The target was phytanoyl-CoA dioxygenase (PhyH) from Piscirickettsia: MKIVSEIVQLETAGWLIIKDLLSQDEVDLCRKLIDQCEVAYQPWQAYRQPGVFHHLPLVDYRFLRVLERLADSKILNDYFDHNNFILNSFGGAVNNKTMDKNSYLKEIHRDVNYYIKNYPLMMNVLIMLDPFSKVNGAIEILPGSHKVREKPSADEFNTNNIQVLSNAGDVLFFNSYVWHRAGISETLDKRRALTLTYTPSYFKPQADYSEIYINLPDDMKNEFYKAVLGKSSKIVKNLDEWYIDYEK

The starting binder was a nanobody, numbered here straight along its sequence: EVKLVESGGGLVQPGGSLRLSCAASGRISGIKVMGWYRQTPGKQRDLVAGIFPLNATAYGDSVKGRFTISRDNTKNTVYLQMNSLKPEDTAVYYCAAGKRGMLYEDDYDYWGQGTQVTVSS

Structure prediction before any mutation:
Amino acid sequence: MKIVSEIVQLETAGWLIIKDLLSQDEVDLCRKLIDQCEVAYQPWQAYRQPGVFHHLPLVDYRFLRVLERLADSKILNDYFDHNNFILNSFGGAVNNKTMDKNSYLKEIHRDVNYYIKNYPLMMNVLIMLDPFSKVNGAIEILPGSHKVREKPSADEFNTNNIQVLSNAGDVLFFNSYVWHRAGISETLDKRRALTLTYTPSYFKPQADYSEIYINLPDDMKNEFYKAVLGKSSKIVKNLDEWYIDYEK
Amino acid sequence: EVKLVESGGGLVQPGGSLRLSCAASGRISGIKVMGWYRQTPGKQRDLVAGIFPLNATAYGDSVKGRFTISRDNTKNTVYLQMNSLKPEDTAVYYCAAGKRGMLYEDDYDYWGQGTQVTVSS
């Protein structure tokens, strides 16, 4: 069965891709929203990498609608062994030939500093908003490297990496222990992606997305968004919240 | 242009062992995953085992703990050690190799012709 093979792929190689998980309409909306981010992030221009935008839902809640498509795949539920998990971060990356210079993303790295063998600490999700190709610097990953504490040598990575070639609407899931890097873009054309991470609900997320939940449209005020945005696992600030308001 | 040649199949009693070999030749430098699949008459091919760079290995549920995949890069050969064989393991076993590093049957670029394994008393 295909879902069984996807789970085995993820466990063994540390990555998998699901084709056409987002519809063209969903891709087009996300393209429009991320294209506006250079203007929206101008107040922080001196403090950020060009083309990298952190915590997009704090700017526009409409980015959060992709979470429903990610949930449809069941990959996150299986990865976290059907335990509660929350959105830890939600960013965007726009790359081209001029944005590649001096990017930390081109160095071999992993997205967690802790290494706890066989523990589902974090899951990375990359949503392709444009085709990913050799020419535009598709992400390179080292299969199985999530099982190894040490950083691979450049030779090991260069010999055995997989460059993830894909189309807009495809979604890449990878274990956050996987060593990876951005490829080098040779084109001026944009290559856009959304970059998300998820953790068990016990972890303190990079951003408190639970505060956004209160202001979501009615069709997004449901148990799915309440859980994934960390509203159901909110940090208690006083005894009234613990004893009186616990079920909120 | 990669050629995969399986060997080592045959008849064995329940509880016995066999070792399959898959020799790869040609332009093998782009291969990122190799695996074993098996097919019984009237059924789909099932994943038996796969091997990735850094020797990360995967197994189908029905063979986990009994089968071991390994490789010898000096011979460009992948092995499947099959222990504690059961009649249910009777199948044609196919070696496969892929450039995209996925365990999905549709994503393999090269397949061997298969070798029969029969487990019967």

All the structures and binding effects that follow came from computation rather than measurement.

In the first round, the binder received A56K in CDR2, and it ranked far worse. The small alanine had rested against the target's T12, whereas the lysine variant could not be placed on the target with confidence. A long, positively charged side chain may have been a poor fit there. The starting design remained the template, the best design so far and the one to be mutated next.

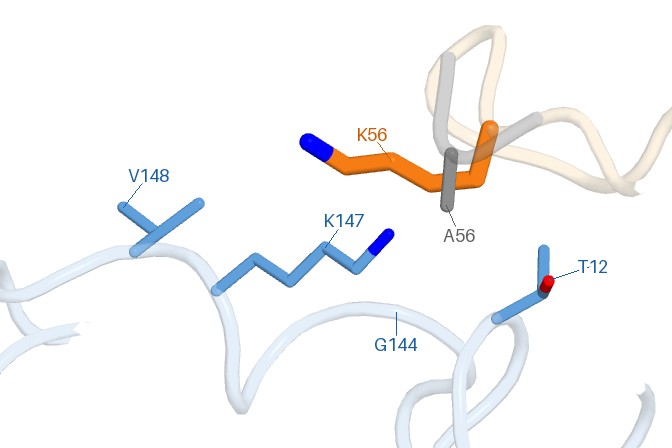
The binder's A56K mutation is shown with target T12, G144, K147 and V148, with the old side chain in gray, the new one in orange and target residues in blue. The close-ups each come from a single predicted structure, whose polar contacts are dashed; the text follows the consensus of the predictions, so the two can differ.

Round two tried G101I in CDR3, which was predicted to be severely damaging. The glycine backbone had formed a hydrogen bond with target Q9, and with isoleucine no reliable complex emerged. Glycine fits tight spaces and adopts backbone angles that a branched residue resists, so either property could have mattered.

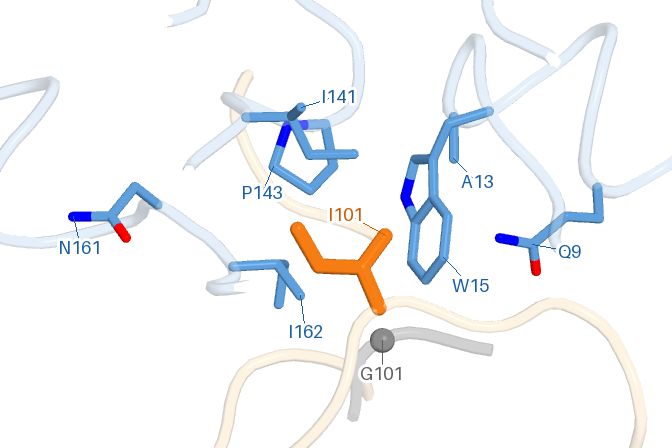
The G101I variant is laid onto the earlier design's pose, among target residues including Q9, A13 and W15.

Round three combined P53Y, L54K and R100L, and the result was expected to be a much weaker binder. In the template, P53 had touched target N160, L54 had nestled against target L142, S145 and E156, and R100 had only grazed target W15 and I162. The variant's position was uncertain. Disturbing the nonpolar CDR2 contacts was a plausible cause, but no single mutation could be blamed.

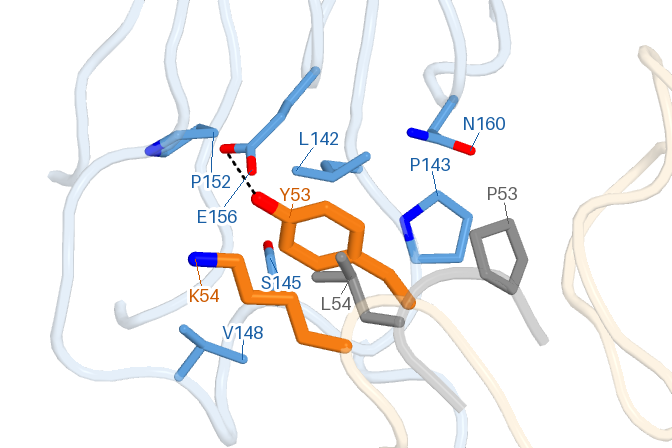
P53Y and L54K appear with target residues including L142, S145, E156 and N160.

Next came K32L, A58L and M102Q, a set that also ranked far worse. K32, in CDR1, had hydrogen-bonded to the target backbone at T159 and N161 while lying against I162. The binder's A58 had touched target T12, and its M102 had touched target W15 and I17. No trustworthy arrangement was found afterward. Leucine cannot make lysine's side-chain hydrogen bonds, it needs more room than alanine, and glutamine is more polar than methionine, so any of the three might have contributed.

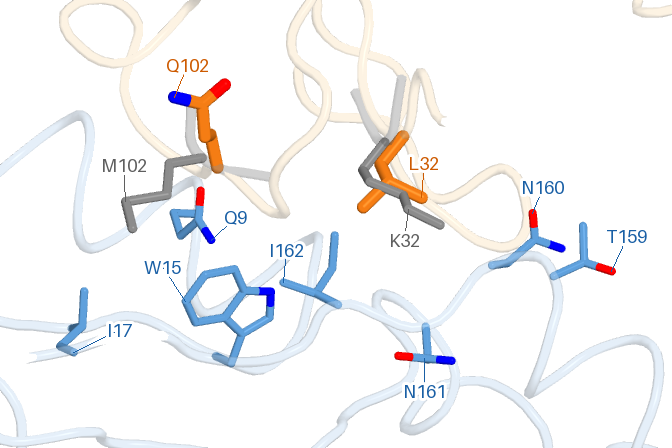
M102Q and K32L are overlaid on the earlier design's pose, with target residues including W15, I17, T159, N161 and I162.

Round five made M102L alone, and the modelled interaction got stronger. Where methionine had lain against target W15 and I17, leucine lay against W15 and Q9, and the binder's Y104 also gained contact with Q9. Leucine is still hydrophobic but shorter and less flexible, which may have helped CDR3 settle against the helix carrying Q9. This design became the template.

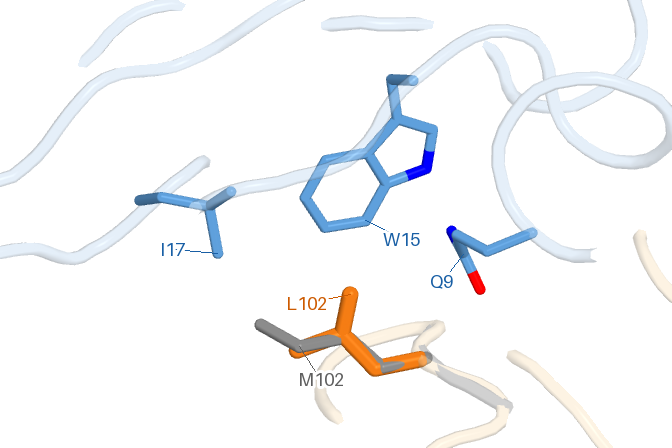
M102L is shown beside target Q9, W15 and I17.

In round six, L54F, K99R and L102Q together were expected to hurt badly. Before the change, L54 had met target L142, S145 and E156, K99 had just brushed target I162, and L102 had met target Q9 and W15. After it, the binder had no dependable placement. Extra bulk at 54 or polarity at 102 could have been responsible, though the round did not separate them.

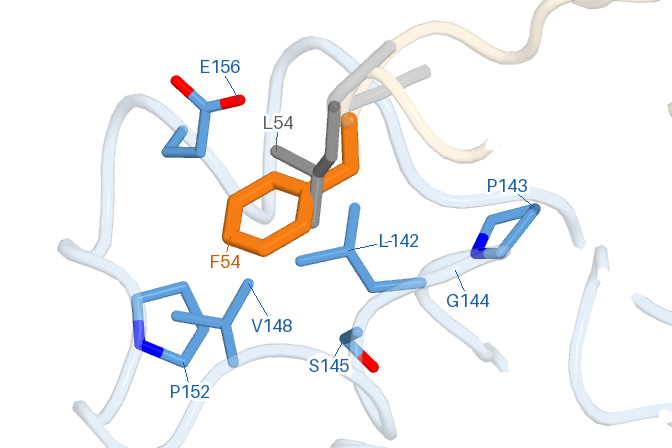
L54F is drawn with target residues including L142, S145 and E156.

Round seven brought A58W, L102H and D107W, and it ranked far below the template. These replaced a small residue against target T12, the leucine against target Q9 and W15, and an aspartate that formed a salt bridge with target K19 in this template. With no convincing complex to inspect, crowding, added polarity and the lost charge all remained possible explanations.

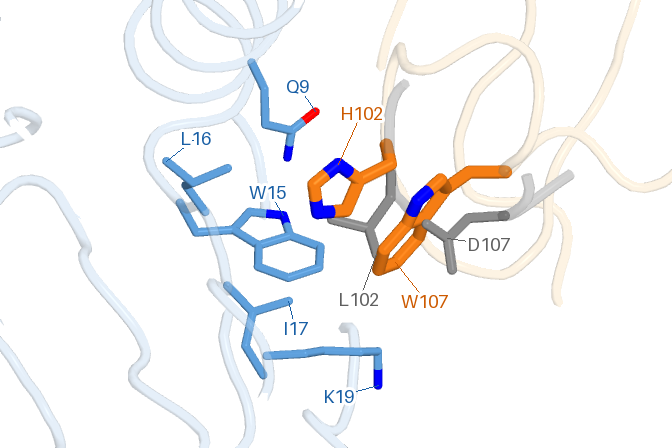
L102H and D107W appear with target Q9, W15, L16, I17 and K19.

Round eight tested L102F by itself, and the prediction was heavy damage. Leucine's fit against target Q9 and W15 gave way to a binder that could not be confidently positioned. Phenylalanine is hydrophobic too, so that property was apparently not enough. Taken with methionine, this suggested a site that preferred a compact aliphatic side chain to a broad, rigid ring. L102 stayed.

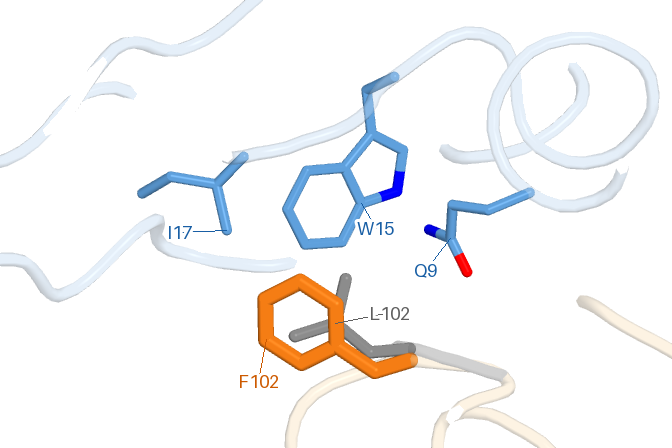
L102F is shown with target Q9, W15 and I17.

With A56N, round nine produced a design expected to be a stronger binder. Asparagine kept alanine's contact with target T12 and also reached G144, although the binder's Y104 lost its contact with target Q9. Recall how lysine fared here: a short, neutral amide may have been able to span the target's helix and neighboring loop without lysine's length or charge. The template now carried A56N and M102L.

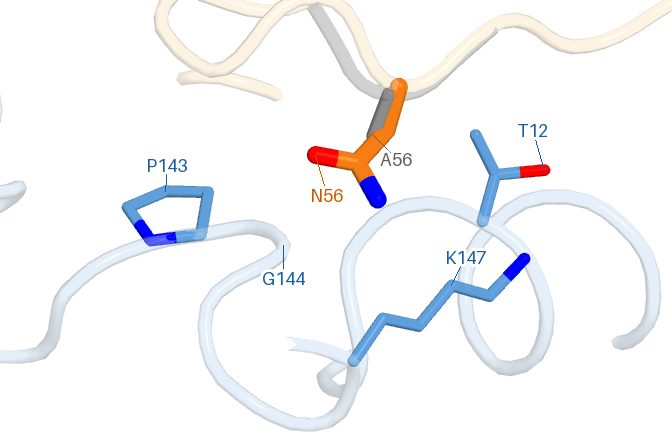
A56N is drawn with target T12, P143, G144 and K147.

In round ten, D106E left the ranking about where it was. The CDR3 aspartate had made no lasting contact, while the longer glutamate formed a salt bridge with target K2. Charge pairs must compete with water and restrain flexible side chains, which may be why this one brought no clear gain. It was not kept.

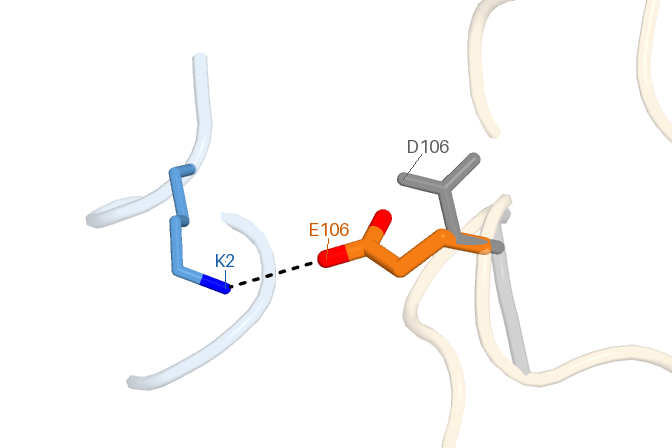
D106E is shown with target K2.

K99L, in round eleven, was predicted to be tolerated, with little change either way. The lysine had only skimmed target I162, and leucine made no consistent contact, while the binder's Y104 again touched target Q9. The side chain at 99 seemed to contribute little, and the template kept its lysine.

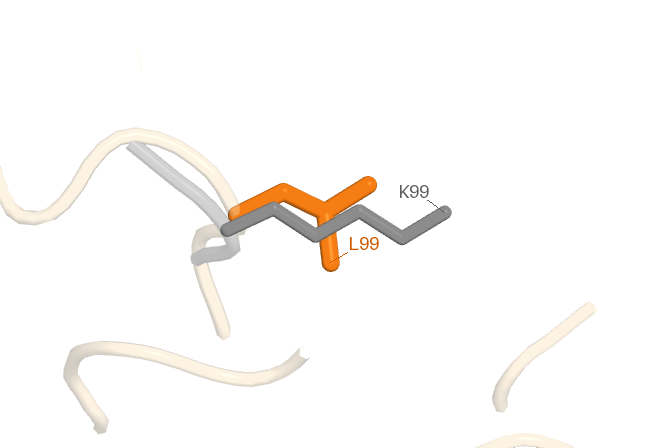
K99L appears alone, with no target residue close enough to be drawn.

Round twelve introduced L54D, and the modelled interaction got weaker. Leucine had sat against target L142, S145 and E156, but aspartate merely brushed P143 and G144. The effects spread: the binder's K32 lost its hydrogen bond to the target's T159 backbone, P53 came away from target N160, and N56 exchanged its contact with target T12 for a hydrogen bond to target K147. A short, charged side chain probably could not replace leucine's nonpolar packing, especially near the acidic E156. The mutation was dropped.

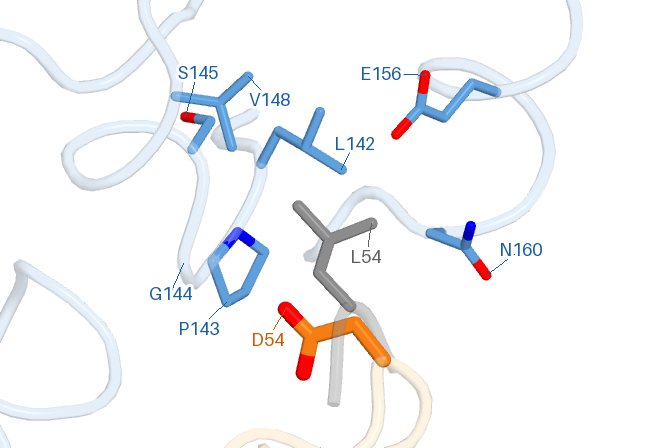
L54D is shown among target residues including L142, P143, G144, S145 and E156.

In round thirteen, F52V was expected to hurt. Valine touched target T12 and A13, just as phenylalanine had, but other contacts shifted. The binder's P53 gained contact with target P143, and N56 hydrogen-bonded to the target's T12 backbone. In CDR3, the G101 backbone switched its hydrogen bond from target Q9 to W15, and Y104 lost target E6. The larger ring may have held both loops in a more favorable position, and F52 was retained.

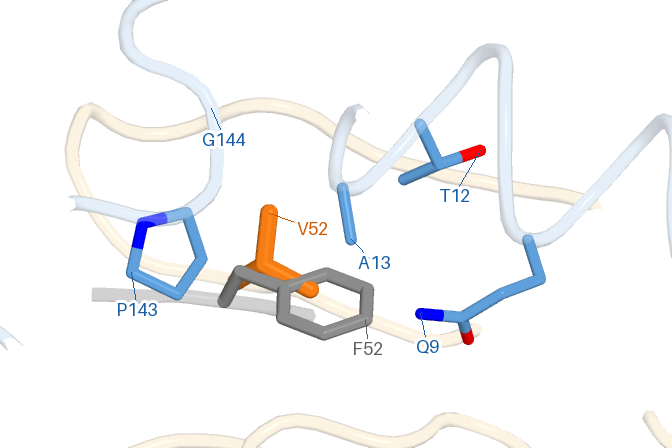
F52V is drawn with target Q9, T12, A13, P143 and G144.

Round fourteen combined N55G, Y104F and D107E, and the set was predicted to be advantageous. Position 55 had no stable contact before or after, though its neighbor L54 now touched target G144. F104 kept tyrosine's contacts with target S5 and E6 and added Q9. E107 formed a salt bridge with target K19, which aspartate had scarcely reached in this template. A more flexible turn, a less polar ring and a longer acidic side chain could each have helped, but none was tested alone. All three entered the template.

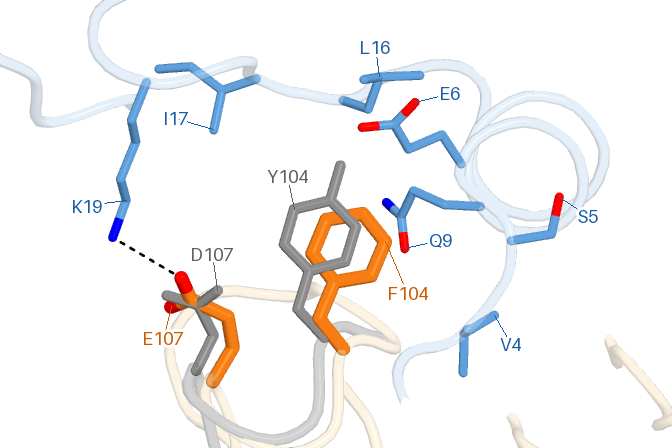
Y104F and D107E appear with target residues including S5, E6, Q9 and K19.

Round fifteen made F104P, which ranked far worse. Phenylalanine had covered target S5, E6 and Q9, while proline touched only S5. New contacts from the binder's L102 to target I17 and from L103 to target Q9 did not compensate. Proline lacks the broad ring shared by tyrosine and phenylalanine and also constrains the backbone, and either could explain the result. It was not carried forward.

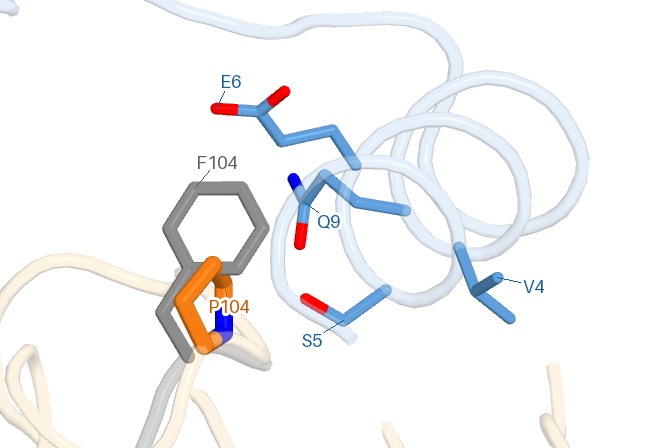
F104P is shown with target V4, S5, E6 and Q9.

The best design overall was therefore the one from round fourteen, carrying N55G, A56N, M102L, Y104F and D107E. It ranked far better than the start, and its interface was predicted with moderate confidence.

Its sequence was: EVKLVESGGGLVQPGGSLRLSCAASGRISGIKVMGWYRQTPGKQRDLVAGIFPLGNTAYGDSVKGRFTISRDNTKNTVYLQMNSLKPEDTAVYYCAAGKRGLLFEDEYDYWGQGTQVTVSS

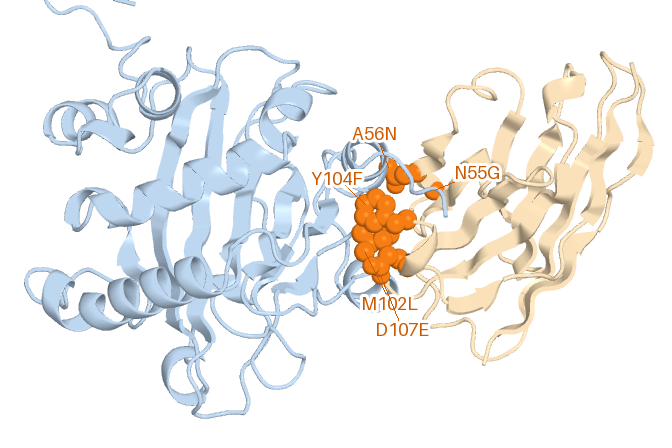
The whole final complex is shown with the target in pale blue, the binder in pale orange and the side chains that differ from the start as orange spheres.

So what did this target want from a binder? In CDR3, the predictions favored glycine at 101, leucine at 102 against target Q9 and W15, and an aromatic ring at 104 along target S5, E6 and Q9. The G101 and L103 backbones hydrogen-bonded to target Q9, with L103 also resting on target V8. Glutamate at 107 paired with target K19, though its benefit, like that of glycine at 55, was never isolated.

In CDR2, they favored phenylalanine at 52 over target T12 and A13, leucine at 54 beside target L142, and asparagine at 56, which in the final model touched target T12 and hydrogen-bonded to the G144 backbone. The binder's K32, P53 and A58 kept their original contacts but were never mutated alone.

The predictions argued against lysine at 56, aspartate at 54, valine at 52, isoleucine at 101, phenylalanine at 102 and proline at 104, while the mutations tried alone at 99 and 106 made little difference. Overall, they favored modest refinements of shape and reach that preserved the nonpolar packing and the backbone hydrogen bonds.